Shaping a Minibinder for Translation Initiation Factor IF-1

How can a helical protein cover a patch of leucines, valines and isoleucine while also accommodating the polar groups around it? Burying hydrocarbon is favorable, but a polar group that loses its water needs a new partner. This is the problem posed by a site on Burkholderiaceae translation initiation factor IF-1.

Target sequence: MAKEELIELDGIVDEVLPDSRYRVTLDNGVVVGAYASGRMRKNHIRILAGDRVTLELSVYDLTKGRINFRHKDERAGGGAPRAPMRRR

Starting minibinder, 93 residues: SLEYLGVFERDLRPFVRAGDTRRFAEIFVDLLRMLVRREGAERSRQVFREHEAYAFDILRRKGDREAYRAFQLLFPLLRALLRRMIREAAANQ

Predicted complex (target, then binder):
Amino acid sequence: MAKEELIELDGIVDEVLPDSRYRVTLDNGVVVGAYASGRMRKNHIRILAGDRVTLELSVYDLTKGRINFRHKDERAGGGAPRAPMRRR
Amino acid sequence: SLEYLGVFERDLRPFVRAGDTRRFAEIFVDLLRMLVRREGAERSRQVFREHEAYAFDILRRKGDREAYRAFQLLFPLLRALLRRMIREAAANQ
């Protein structure tokens, strides 16, 4: 819906599913279904099990999230905060 | 505080018990918006914390793990939304 109802959370991809869908365990332990953003697909960003990702979620629909960023493993804690702090 | 406890018991508790995060969020977001407008930031944060505590007390006693995990996801999102509402209200002063 409106942008103010979308919140970003981080998680780890558990499983790659058909049709560019994913099962993701969020940092709080909750498992959600997710799909890659069009921008990530257009840029050929490959998402694999074990990858750390950022999802956009709505408070009104927790059943699916949109993956908008993939974090690099070699920099876990390398200080790359989620992009939402930098968004308008 | 007694006024907002009544809102919880009447309007929100059934959806916590049912694990219905969508219905809970619809009602709770409207409550937060009203609180920020009428009561200000500190009171809104206080009522938020109280409602979160009420909800998780019910969820812990019920033992419904799926509902518990869903509300564990929901409340951080709602807290981020509350922070945004407070910022926007301050910017409109």

The binder initially lays helix 4 across the target's strands and adjoining loops, while helix 2 meets the target loop bearing Val59, Tyr60 and Leu62. All structures and effects on binding here are computed, not measured. Each binder mutant is compared with the reference, the best design so far.

1. What does reversing a charge on helix 2 with E26R do? Result: The ranking is about the same, and the starting design remains the reference. Arginine rests against target Tyr60 as glutamate does, suggesting that this contact depends little on charge.

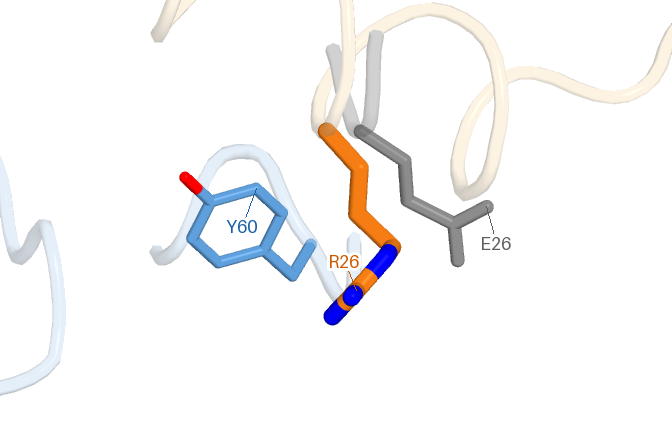
E26R beside target Tyr60, with the old side chain gray, the new one orange and target residues blue. In every panel, a dashed line is a polar contact in that particular model; some don't hold up in repeat predictions, and the text doesn't count them.

2. How do the aromatic rings of R22W/L77Y fare? Result: The mutant ranks far lower. In the reference, binder Arg22 meets target Tyr60, and binder Leu77 sits among target Ile7, Leu9 and Val59. The mutant cannot be placed reliably, so crowding is only a guess, and neither edit can be singled out.

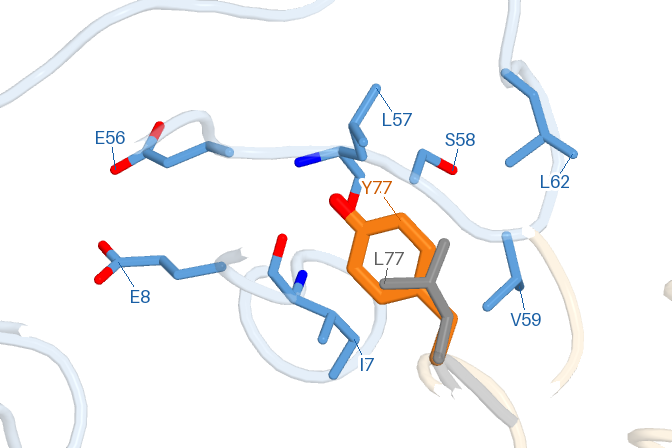
L77Y laid onto the reference pose, near target Ile7, Leu57, Val59 and Leu62.

3. What happens when L81N puts an amide on helix 4? Result: Predicted affinity falls sharply. Binder Leu81 only grazes target Ile7, yet the mutant has no dependable binding pose. So slight a contact does not explain the loss, though asparagine's poor fit to helices may contribute.

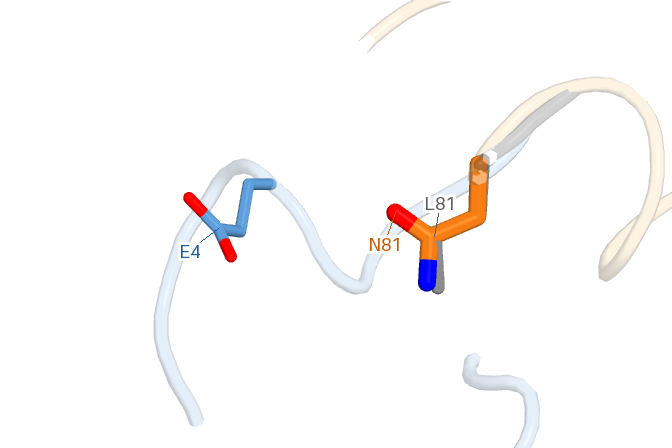
L81N laid onto the reference pose, near target Glu4.

4. Does a larger side chain at A80L make a difference? Result: The mutant ranks about level with the reference. Leucine settles against target Ile7, which alanine hardly reaches, and binder Val29 gains contact with target Glu5. The extra packing brings no clear advantage and is not kept.

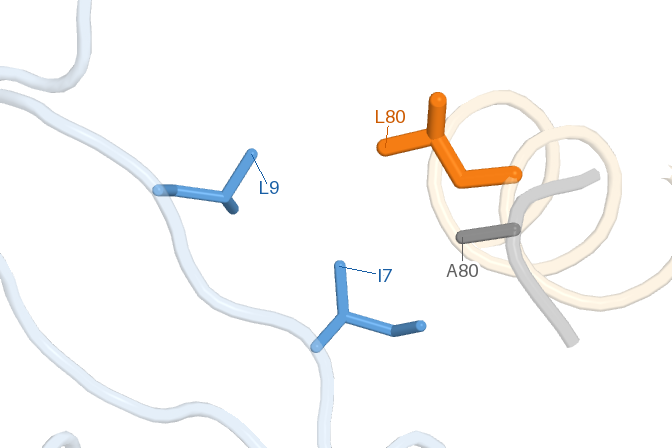
A80L with target Ile7 and Leu9.

5. What follows from shortening a leucine with L77V? Result: Expected affinity is essentially unchanged. Valine touches target Leu62 in place of Ile7, Leu9 and Val59. Binder Arg84 picks up target Ile7, while binder Thr21 and Val29 lose target Leu62 and Tyr60, respectively. The new contacts may offset the lost ones.

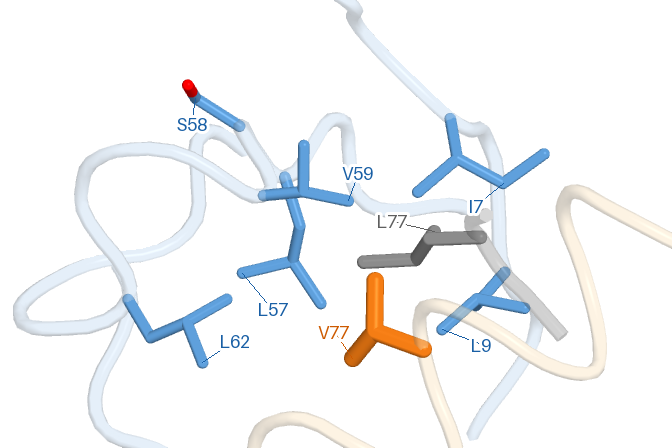
L77V among target Ile7, Leu9, Val59 and Leu62.

6. How does Q72L/R84K compare? Result: It ranks about the same. Binder position 72 gives up faint contacts with target Asn28 and Val30. Binder Arg84 hydrogen-bonds to the backbone of target Glu4 and Leu6, whereas lysine retains only the Leu6 bond, so the other appears dispensable.

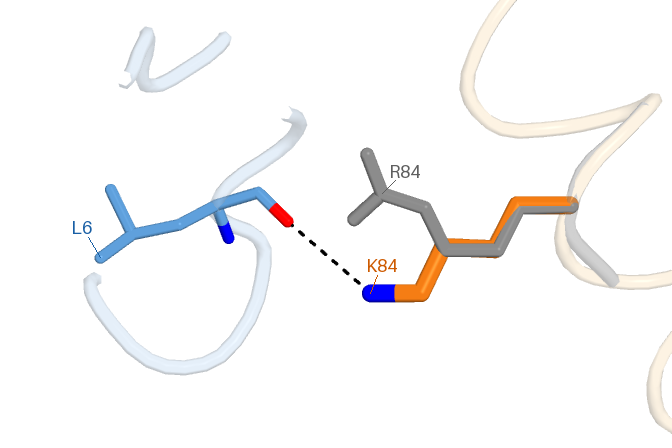
R84K near target Leu6, with the old binder laid onto the new pose.

7. What if arginines become glutamates in R17E/R69E? Result: The ranking hardly moves. Binder position 17, on helix 1, has no lasting target contact in either form. On helix 4, replacing Arg69 removes a hydrogen bond to the backbone of target Gly29, apparently at little cost.

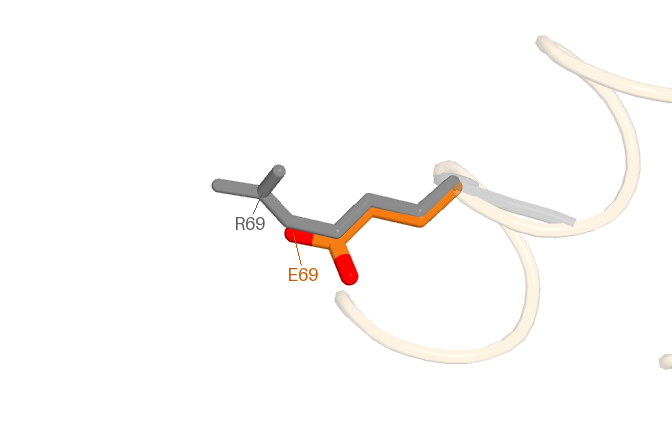
R69E, with the old binder laid onto the new pose and no target residue close enough to draw.

8. What comes of enlarging side chains on both contact helices with A25M/L73Y? Result: The pair is expected to reduce affinity greatly. In the reference, binder Ala25 lies against target Val59 and Tyr60, and binder Leu73 nestles among target Leu9, Leu26, Val30, Leu57 and Leu62. Either spot may be too tight for its replacement, but no trustworthy pose emerges to show which.

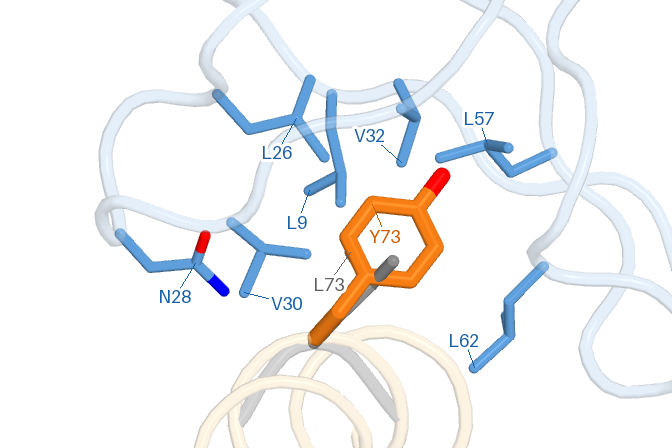
L73Y laid onto the reference pose, among target Leu9, Leu26, Val30, Leu57 and Leu62.

9. Where does Q72Y/L73I rank? Result: Roughly alongside the reference. Binder Tyr72 only brushes target Val30. Binder Ile73 keeps target Val30 and Leu62 from leucine's wider set of partners, and binder Leu77 loses target Ile7. An aliphatic side chain of the same size seems acceptable at position 73.

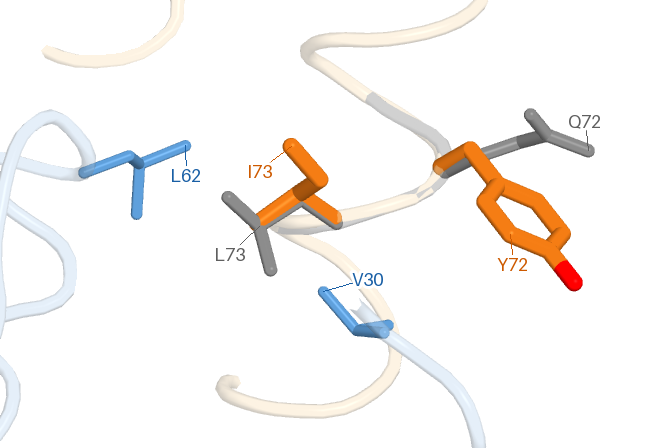
Q72Y/L73I near target Val30 and Leu62, with the old binder laid onto the new pose.

10. What does L77Y do alone? Result: It ranks lower. Tyrosine hydrogen-bonds to the backbone of target Glu5 and contacts target Ile7, Leu57, Ser58, Val59 and Leu62, but leaves Leu9. The binder shifts: its Arg69 bonds to the backbone of target Val31, while its Thr21 and Ala25 lose their hold on the target loop. The ring seems to be accommodated at the expense of helix 2.

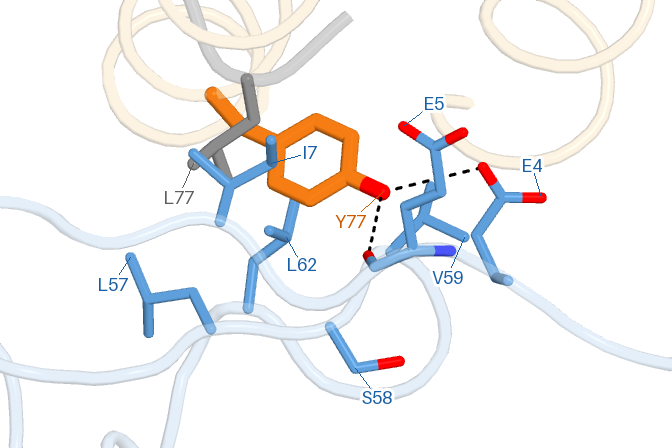
L77Y with target Glu5, Ile7, Leu57, Ser58, Val59 and Leu62.

11. Does removing a charge with R22M matter? Result: Little change in affinity is predicted. Arginine leans on target Tyr60, whereas methionine scarcely reaches it, which suggests that this helix 2 contact contributes little.

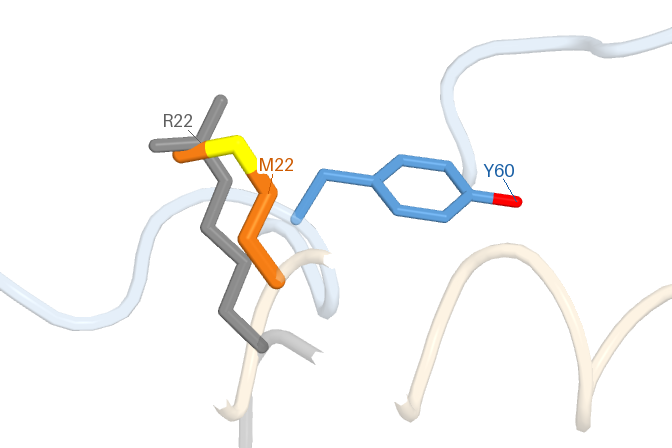
R22M beside target Tyr60.

12. How does the interface respond to E26F/L81H? Result: The mutant ranks below the reference. Binder Phe26 keeps the contact with target Tyr60, but binder Val29 loses it. Binder His81 trades a light touch on target Ile7 for packing and a hydrogen bond with target Glu5. Together with L81N, this hints that position 81 prefers a nonpolar residue, although the histidine's effect is not isolated.

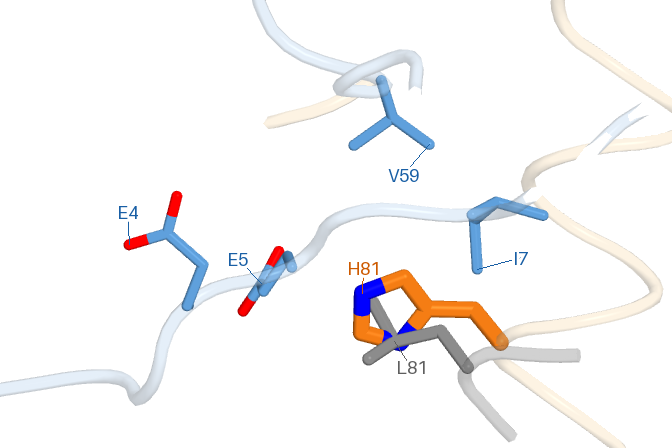
L81H with target Glu4, Glu5, Ile7 and Val59.

13. What is the effect of L2P/I27V, on helices 1 and 2? Result: The mutant ranks higher and becomes the reference, so both edits carry forward. Neither position has a steady target contact before or after, and binder Leu77 loses target Ile7. The contacts do not explain the gain, and neither edit can take the credit alone.

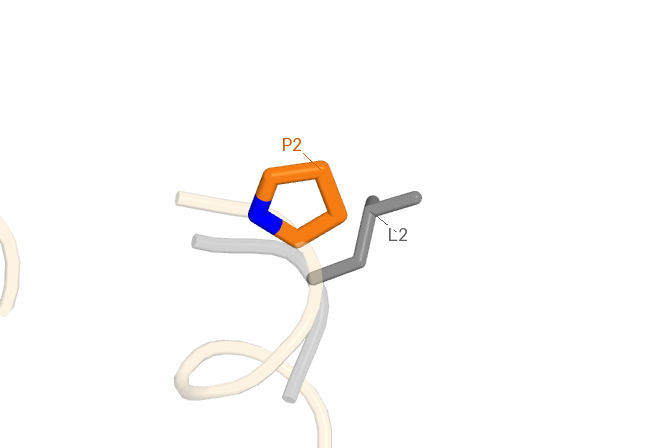
L2P, with the old binder laid onto the new pose and no target residue close enough to draw.

14. What if L77I moves a side-chain branch toward the backbone? Result: The edit is expected to reduce affinity. In this reference leucine contacts target Leu9 and Leu57, while isoleucine meets only target Leu62. Binder Thr21 loses target Leu62, and binder Ala25 and Leu74 lose target Val59. Similarly branched valine is tolerated in the earlier reference, so detailed fit is a likelier cause than branching alone.

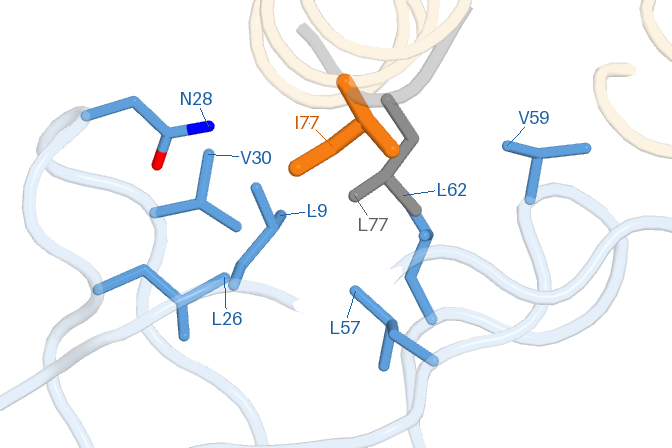
L77I among target Leu9, Leu57, Val59 and Leu62.

15. How does L73Y/L78V fare? Result: It ranks lower. Binder Tyr73 retains target Val30 but lacks leucine's contacts with target Val32 and Leu62, while binder position 78 still touches target Val59. Poor fit of the rigid, hydroxyl-bearing ring would agree with mutant 8, though tyrosine is never tested alone here.

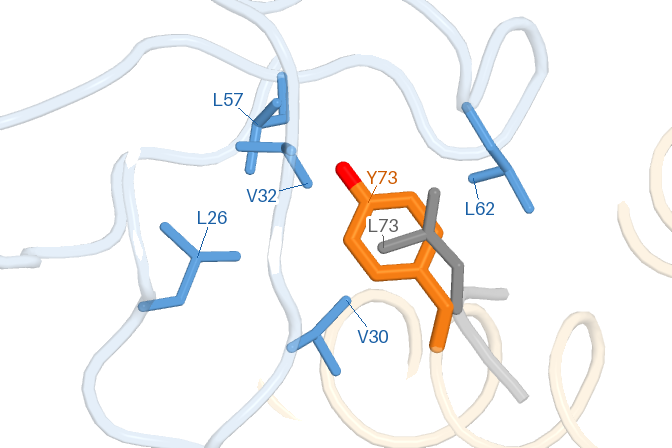
L73Y with target Leu26, Val30, Val32, Leu57 and Leu62.

16. What does A25W/A80L bring? Result: A much lower ranking. Binder Ala25 fits against target Val59 and Tyr60, and binder Ala80 skims target Ile7, but the mutant has no reliable placement. Since A80L alone is neutral in the earlier reference, suspicion falls on tryptophan crowding the target loop.

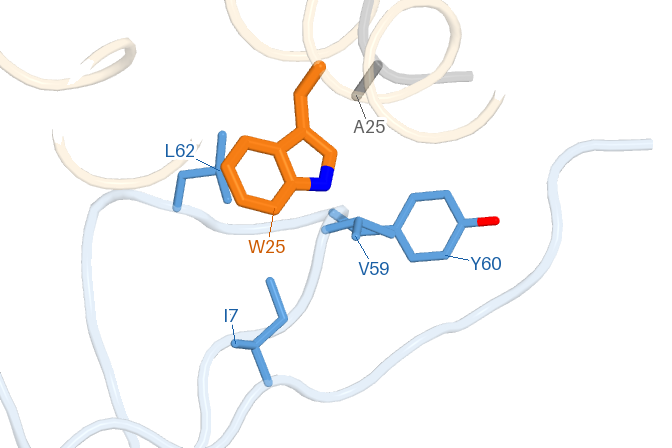
A25W with target Ile7, Val59, Tyr60 and Leu62.

17. What happens when P76T replaces a proline in helix 4? Result: This edit is expected to enhance affinity greatly, and it is kept. Proline rests on target Val30, whereas threonine hydrogen-bonds to target Asn28. Neighboring binder Leu77 also regains target Ile7 and Val59. Threonine supplies both a hydroxyl and the backbone NH that proline lacks, so the gain may reflect the new bond, a better-seated helix, or both.

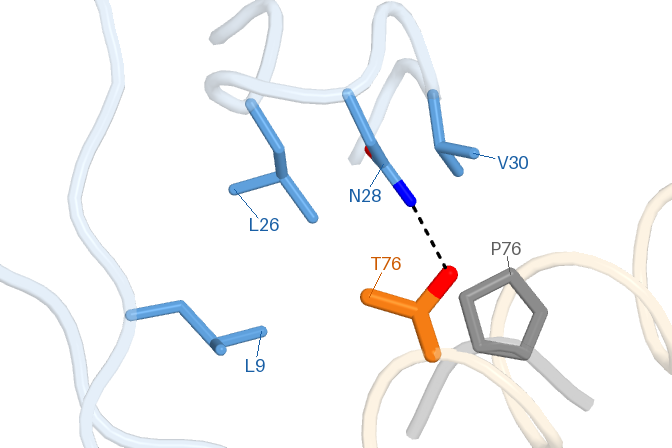
P76T with target Leu9, Leu26, Asn28 and Val30.

The best design overall is L2P/I27V/P76T, which ranks far higher than the start and has a confidently predicted interface.

Final sequence: SPEYLGVFERDLRPFVRAGDTRRFAEVFVDLLRMLVRREGAERSRQVFREHEAYAFDILRRKGDREAYRAFQLLFTLLRALLRRMIREAAANQ

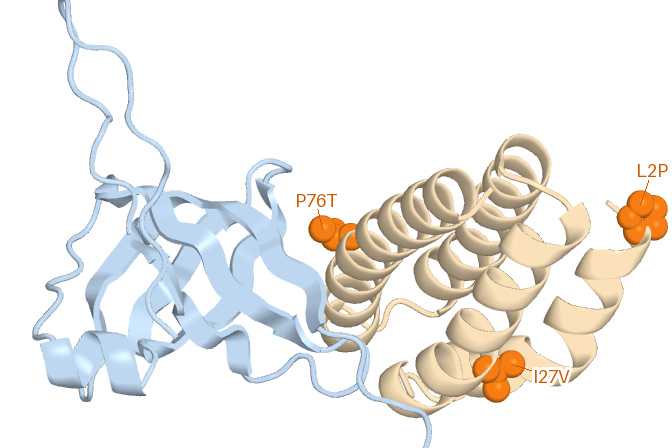
The final complex, with the target pale blue, the binder pale orange and side chains that differ from the start as orange spheres.

What does this target want from a binder? The predictions favor an aliphatic face on helix 4. Binder Leu73 covers target Val30, Val32, Leu57 and Leu62, and binder Leu77 covers target Ile7, Leu9, Leu57 and Val59. Beside them, binder Leu74 meets target Val59 and Leu62, and binder Leu81 meets target Glu5 and Ile7. On helix 2, small side chains appear to suit the loop, with binder Ala25 against target Val59 and Tyr60, and binder Thr21 against target Leu62.

At the polar rim, the predictions most clearly favor threonine over proline at binder position 76, facing target Asn28. Binder Arg84 bonds to the backbone of target Leu6, as lysine also can, and binder Arg33 forms a salt bridge with target Glu5 whose value is untested. Charge seems to matter little at binder positions 22, 26 and 69. The predictions disfavor tyrosine or isoleucine at 77 and asparagine at 81. On the weaker evidence of paired edits, they also argue against bulk at 25, tyrosine at 73 and histidine at 81.